# Mutating a minibinder against bovine EEF1A lysine methyltransferase 1

An aspartate followed by two prolines and a tyrosine marks the binding site on bovine EEF1A lysine methyltransferase 1, offering a negative charge beside largely nonpolar neighbours. The binder is a helical protein of 89 residues.

Target sequence: SDSENEGPPQLSSYALAALQEFYAEQQHHHSDLCGDDKYNIGIIEENWQLSQFWYSPETATCLAEDAVAAAGEGGRIACVSAPSVYQKLRERHRDDVSVCIFEYDRRFAIYGEDFVYYDYKNPVDLPERIATHSFDIVVADPPYLSEECLRKMSETIKLLTRGKILLCTGAVMEDAAAKLLGVKMCKFIPEHTRTLGNEFRCFVNYNSGLDCNLSVQLPVQEGPK

Starting binder sequence: MSKKKFLALLAEIRSTFKQAIDSGKPKYVYYVLDQIAIAIMRGGSESPAFDQFAKEMREAIKEDPSDKEKQMRLVDKFLKQMLEQYDAQ

Co-folded model of the target and the binder:
Amino acid sequence: SDSENEGPPQLSSYALAALQEFYAEQQHHHSDLCGDDKYNIGIIEENWQLSQFWYSPETATCLAEDAVAAAGEGGRIACVSAPSVYQKLRERHRDDVSVCIFEYDRRFAIYGEDFVYYDYKNPVDLPERIATHSFDIVVADPPYLSEECLRKMSETIKLLTRGKILLCTGAVMEDAAAKLLGVKMCKFIPEHTRTLGNEFRCFVNYNSGLDCNLSVQLPVQEGPK
Amino acid sequence: MSKKKFLALLAEIRSTFKQAIDSGKPKYVYYVLDQIAIAIMRGGSESPAFDQFAKEMREAIKEDPSDKEKQMRLVDKFLKQMLEQYDAQ
């Protein structure tokens, strides 16, 4: 660590990735011990699916609707490590907007041409088909709660967006997010599918419905779909 | 993962929690807990041992935020559980 930059004590992104690797290996080892390849595959896929739905469905819908409003009809949206929002966009707005999902886990390739393999440690390493500044809005949800991860992803976000940014991360990142991206905290508080003891917030640099007393239009959602 | 990499991970976890606990600022301990919780969840995994550790740590801090010894005992208990899990594979 850098002793001259005395921020709060925190685990490095390398340590967090190693921790993630450790638990993934424990889960695969346990599954192998159960001895049923089909059953093991089902368990792994189920746990992976649960981790994708990090936000409550109501939160994911609110974020997706705000992103569509910000992008405008026919606009282009990048979801960087934000699969819950991508999923809602695909469900509700597949024909309204163009969406790319940027993820490290290659299992997201199930989304076909929407999928872009993305490693935040190489933040500018993007395929040629992804033009710079070609997304009306970037929705980002960094996979690690660390300043290093936010700093790296901020390079990607700035490269991708035409100007609008919707960032979802811990409240502890407020100062770093403002410094790196010029975003400000919204009044909207995201809800997660699992209980965590931390405050998460949404941050934007545009006039967002999330910064107002946003009304969730639940009755419309049960329509002909 | 190699034993060397795993032991380095445990050492960093312990050192980070010790710094947070020694600061006397509960929010620093919560931050480290949140870093771990998010890494586990975003990786598609679960850890009941971590969940219990996080719960006990928050309760310990609520009861007496100055009891650094108890907080470090909880950290060491969690790390021992991690080591036992690693050795069992």

That aspartate, target D141, forms a salt bridge with R42 on binder helix 2. The same helix lies against target L145 and F200 and, with binder helices 1 and 4, holds the target's N-terminal segment from P8 to Y23. Every structure here is predicted, and every binding outcome is computed from those structures without measurement. Each variant is compared with the parent sequence, the best design up to that point.

## 1. Positions 43 and 45

G to A at position 43 with S to A at position 45 is predicted to be tolerated. In helix 2, the added methyl group meets target Q20, Y23 and A24, while loop residue 45 gains target Q27 and a backbone hydrogen bond to R194. Losses elsewhere along helix 2 may offset these gains, and neither mutation is kept.

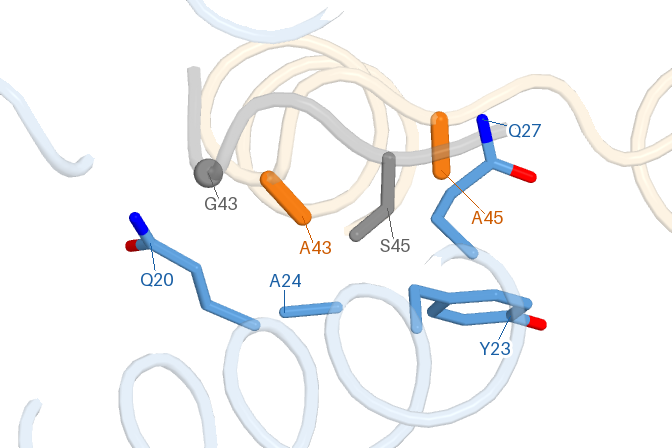
G to A at position 43 and S to A at position 45, with old side chains gray, new ones orange, and target Q20, Y23, A24 and Q27 blue. Only one of the repeated predictions is pictured each time, with dashes for its possible hydrogen bonds; the text follows the consensus of the predictions, so the two can differ.

## 2. Position 12

E to W at position 12 leaves predicted binding about the same. This helix 1 residue trades hydrogen bonds with target S12 and contact with L11 for contact with Y14. The exchange appears even, and glutamate stays.

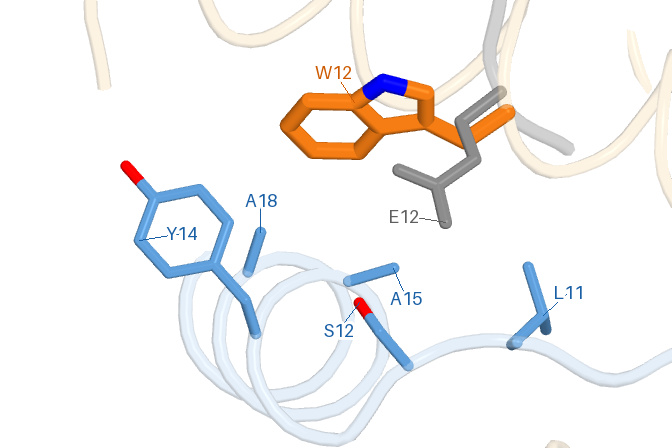
E to W at position 12, beside target S12, Y14 and A15.

## 3. Positions 34 and 43

With D to A at position 34 and G to A at position 43, the variant is about as likely to bind, by the model. Binder A34, in helix 2, still touches target N198 but lacks the hydrogen bond, and binder A43 again meets target Q20, Y23 and A24. The parent sequence stands.

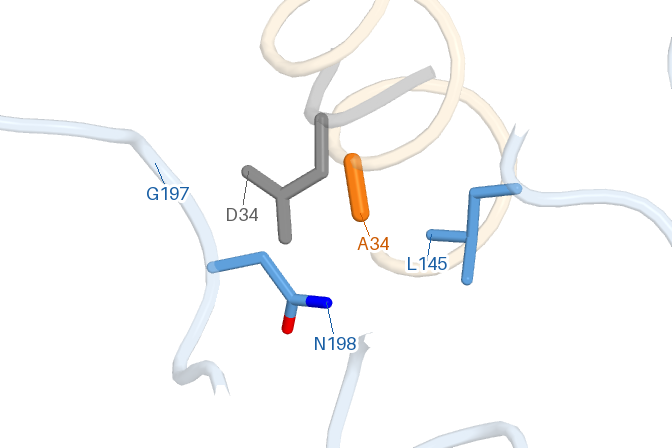
D to A at position 34, near target L145, G197 and N198.

## 4. Positions 34 and 46

D to Q at position 34 with E to W at position 46 is predicted to impair binding. Glutamine keeps a hydrogen bond to target N198 and reaches L145 and F200. Tryptophan, in the loop after helix 2, forfeits the salt bridge to target R194 and only grazes it. That loss may contribute, but the effects are not separated, and both mutations are dropped.

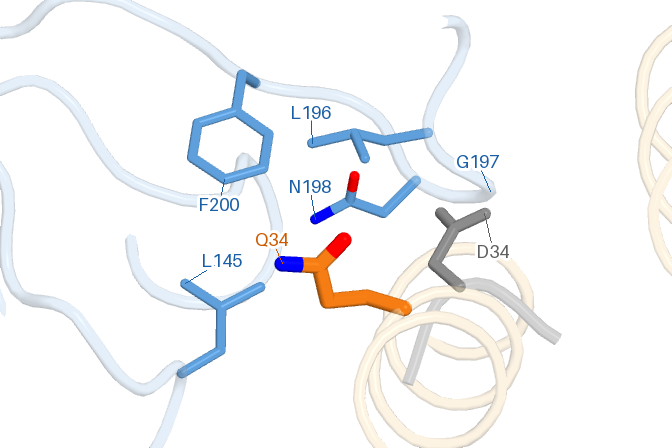
D to Q at position 34, with target L145, N198 and F200.

## 5. Position 85

Q to E at position 85 has little predicted effect. Either side chain sits on helix 4 at the fringe of target F22, Y23 and Q26, where the new charge finds no partner. Glutamine remains.

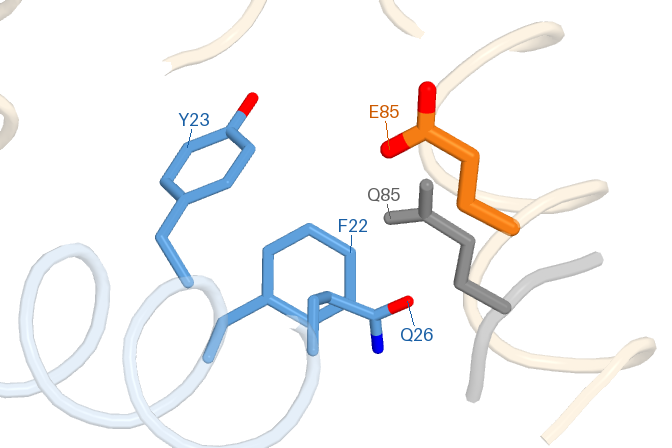
Q to E at position 85, near target F22, Y23 and Q26.

## 6. Position 46

E to N at position 46 gives a comparable predicted binder and is not adopted. The shorter, neutral side chain loses the salt bridge to target R194, which suggests that this pairing is dispensable, although contacts also shift around binder K5.

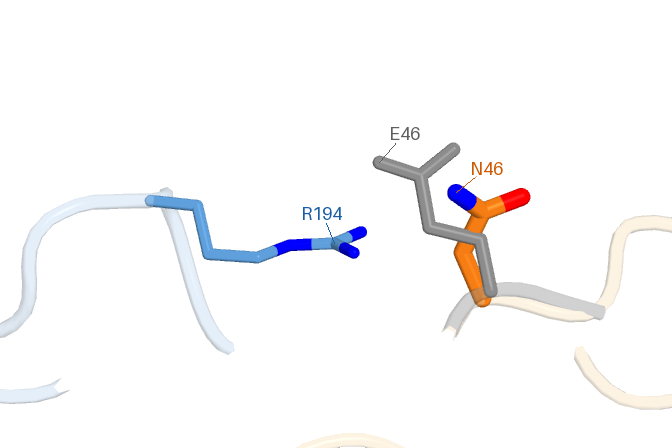
E to N at position 46 near target R194, with the old binder overlaid on the new pose.

## 7. Position 40

I to F at position 40 is predicted to improve binding. Isoleucine on helix 2 contacts target Y23, whereas phenylalanine spans both L19 and Y23. The larger ring probably covers this hydrophobic face of the target helix more fully. This variant becomes the parent sequence.

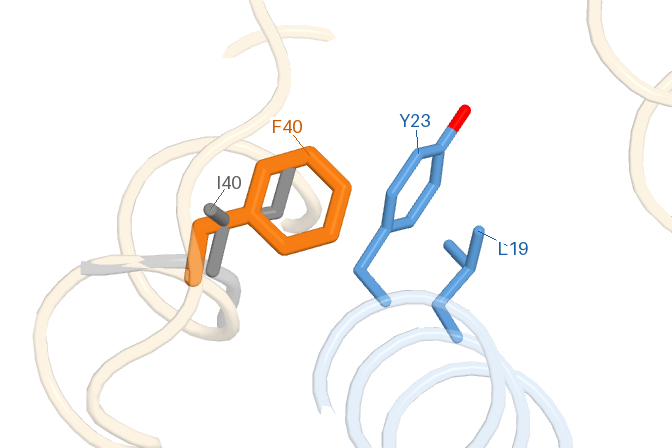
I to F at position 40, beside target L19 and Y23.

## 8. Positions 41 and 46

The variant with M to E at position 41 and E to W at position 46 is expected to be a weaker binder. Binder E41, in helix 2, gains a salt bridge to target R194 but loses methionine's contact with target W54, while the new tryptophan rests against target Q27. A charge may be a poor substitute for nonpolar packing, though either mutation could be responsible. Neither is kept.

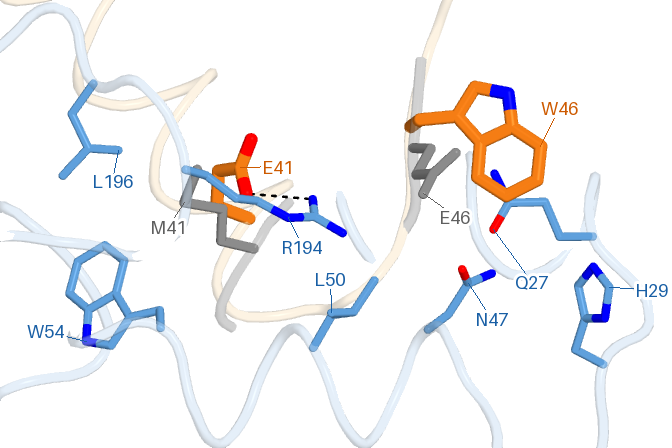
M to E at position 41 and E to W at position 46, with target Q27, W54 and R194.

## 9. Positions 31 and 38

Y to F at position 31 with I to Y at position 38 is predicted to be advantageous. Binder F31 loses hydrogen bonds to target Q10 and L145, but its ring stays among P8, Q10, L145, V172 and M173. Binder Y38 gives up target W54, retains L145 and F200, and adds hydrogen bonds to D141 and the P142 backbone. These bonds are a plausible source of the gain, although neither helix 2 mutation is tested alone. Both are carried forward.

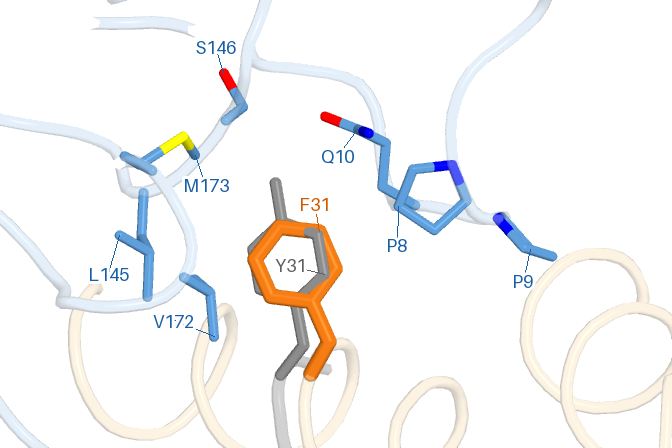
Y to F at position 31, among target P8, Q10, L145, V172 and M173.

## 10. Positions 6 and 39

Predicted binding holds steady with F to L at position 6 and A to S at position 39. Leucine on helix 1 still meets target F22, and serine on helix 2 reproduces alanine's contacts with target L16 and Q20. The parent sequence is unchanged.

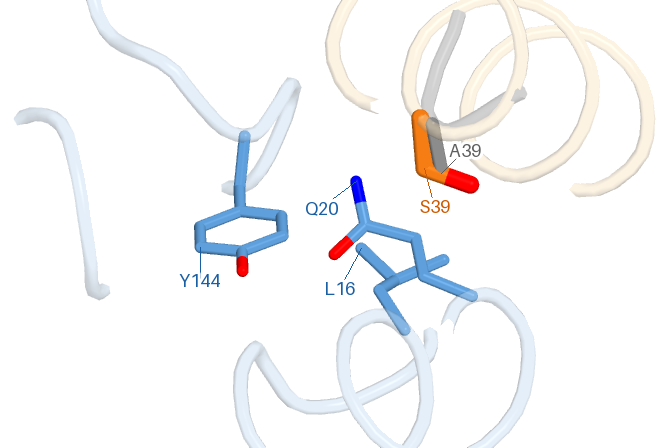
A to S at position 39, near target L16, Q20 and Y144.

## 11. Positions 12 and 40

E to I at position 12 with F to V at position 40 makes a poorer predicted binder. Isoleucine cannot reproduce glutamate's hydrogen bonds with target S12, and valine touches target Y23 without reaching L19. Either loss could matter, and the variant is set aside.

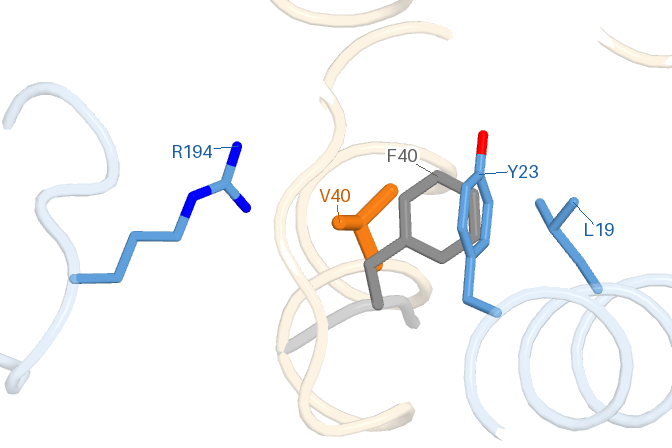
F to V at position 40, with target L19, Y23 and R194.

## 12. Positions 78 and 85

F to M at position 78 and Q to M at position 85 are predicted to be tolerated together. On helix 4, residue 78 loses its marginal contact with target Y23, while residue 85 settles against target F22, Y23 and Q26. The added packing brings no net gain, and neither mutation is retained.

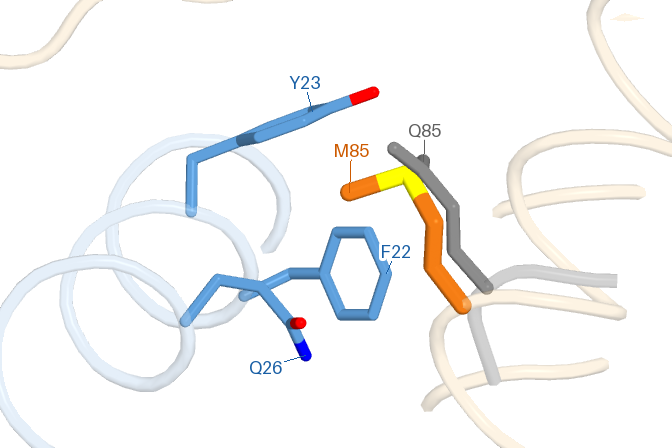
Q to M at position 85, beside target F22, Y23 and Q26.

## 13. Positions 34 and 46

With D to A at position 34 and E to N at position 46, the variant is slightly more likely to bind, by the model. Alanine preserves contact with target N198, and binder N46 makes a backbone hydrogen bond to target Q27, where glutamate made only glancing contact. Two negative charges also disappear. Neither mutation helped in earlier variants, and the contacts do not clearly explain this small gain. Both enter the parent sequence.

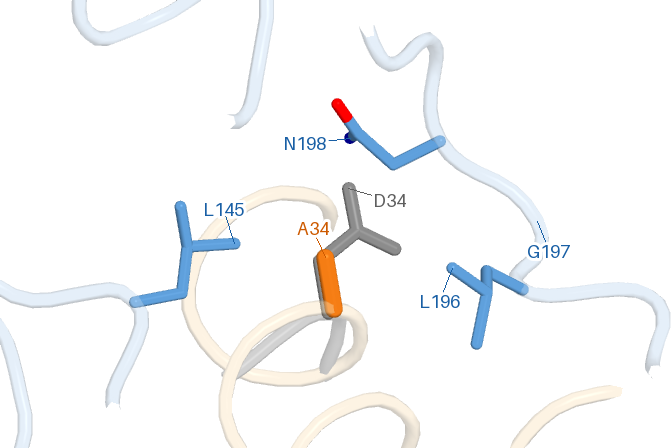
D to A at position 34, near target L196, G197 and N198.

## 14. Positions 34 and 39

A to S at position 34 with A to Q at position 39 is predicted to be damaging. Serine hydrogen-bonds to the target backbone at L196, G197 and N198. Glutamine leaves target Q20 for Y144 and the P143 backbone. The extra hydrogen bonds may not repay the cost of burying polar groups, or glutamine may be too large here. Both alanines stay.

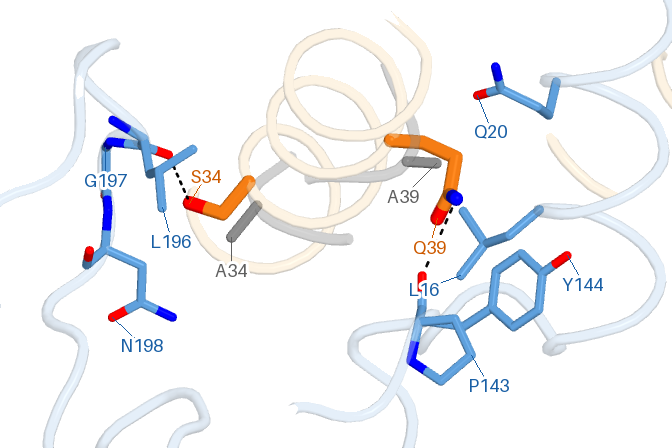
A to S at position 34 and A to Q at position 39, with target Q20, P143, Y144 and N198.

## 15. Position 85

Q to A at position 85 is predicted to be neutral and is not kept. Shortening the side chain removes only a faint contact with target Y23, consistent with a peripheral position.

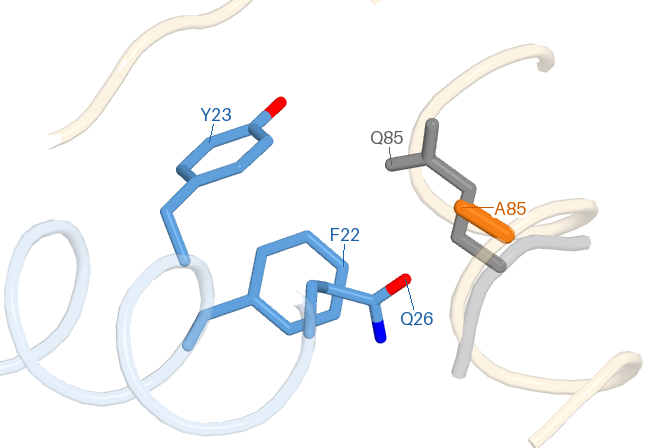
Q to A at position 85, near target F22, Y23 and Q26.

## 16. Positions 34 and 45

A to D at position 34 with S to A at position 45 leaves the variant less likely to bind, by the model. Aspartate adds contact with target L196 and hydrogen bonds to the G197 and N198 backbone, while binder residue 45 loses its backbone hydrogen bond to target R194. That loss or the cost of shielding a charge from water could explain the result. The parent sequence stands.

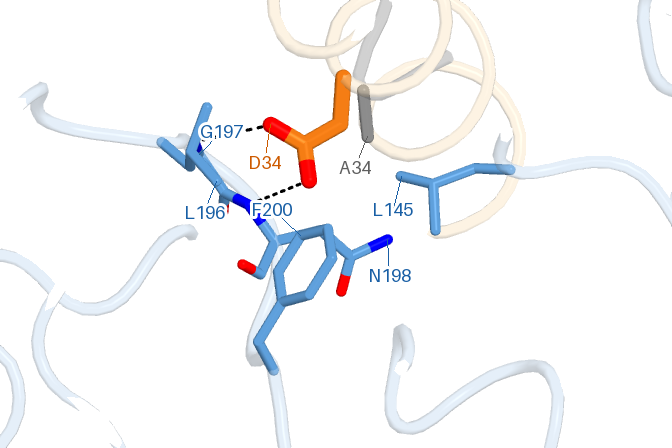
A to D at position 34, beside target L196, G197 and N198.

## 17. Positions 40 and 85

F to I at position 40 with Q to A at position 85 is expected to give a weaker binder. Isoleucine keeps target Y23 but loses L19, and binder residue 85 remains peripheral. Since the alanine alone is tolerated in the same parent sequence, removal of the ring is the likely cause. The variant is discarded.

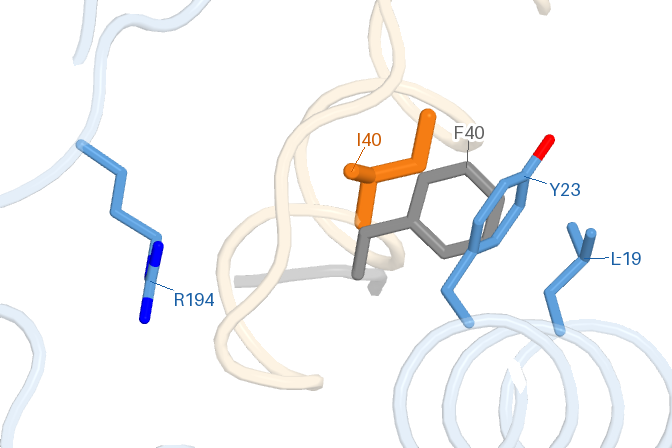
F to I at position 40, with target L19, Y23 and R194.

## 18. Positions 13 and 32

I to Y at position 13 with V to L at position 32 makes little difference to predicted binding. Tyrosine on helix 1 engages target L11 and A15, including a hydrogen bond to the A15 backbone, where isoleucine hardly reached the target. Leucine on helix 2 shifts from target L11 to Q10. Losses at binder L9 and E12 may cancel the gains, and neither mutation is adopted.

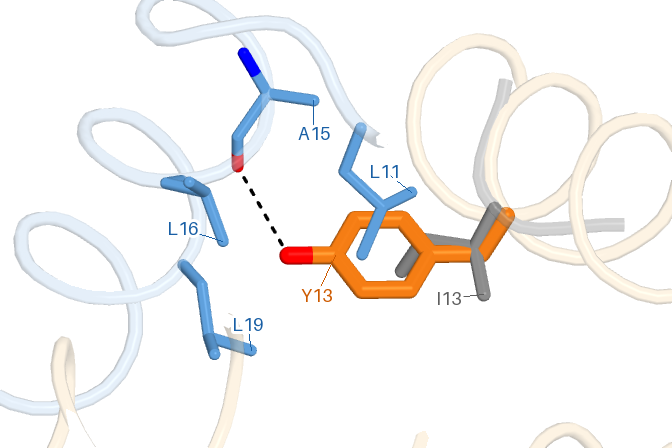
I to Y at position 13, near target L11, A15 and L19.

## What the target wants from a binder

The best design is variant 13, a far better predicted binder than the start, with a confidently modelled interface. It differs from the start by carrying F31, A34, Y38, F40 and N46.

Final binder sequence: MSKKKFLALLAEIRSTFKQAIDSGKPKYVYFVLAQIAYAFMRGGSNSPAFDQFAKEMREAIKEDPSDKEKQMRLVDKFLKQMLEQYDAQ

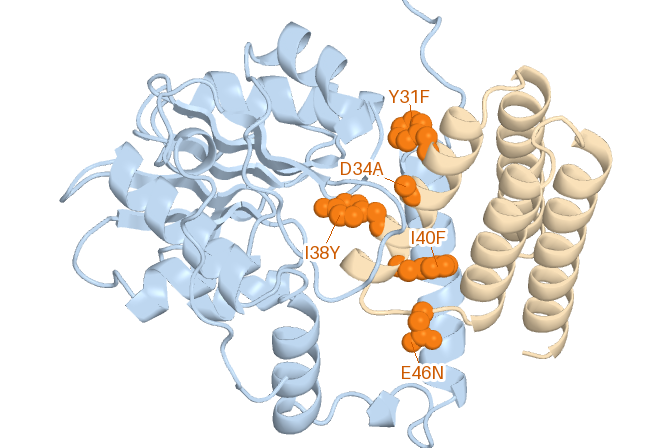
The final complex, with the target pale blue, the binder pale orange and side chains that differ from the start as orange spheres.

The predictions favor an interface built on binder helix 2. The clearest preference is for phenylalanine over smaller branched side chains at position 40, spanning target L19 and Y23. Binder F31 and Y38 are favored as a pair, one ring lying against target P8, V172 and M173 and the other presenting a hydroxyl to target D141. Uncharged A34 and N46 in the binder together add a slight predicted benefit.

Binder R42 pairs with target D141, and binder Q35 hydrogen-bonds to the target backbone at L11 and L145. Both appear central, although neither is mutated. Binder M41 supplies nonpolar contact with target W54, whereas position 85 accepts varied side chains.

On the less certain evidence of paired mutations, the predictions discourage glutamate at binder position 41, glutamine at 39 and tryptophan at 46. They also give no reason to add hydrogen bonds from position 34 to the target loop around N198, since the variants that do so are poorer predicted binders.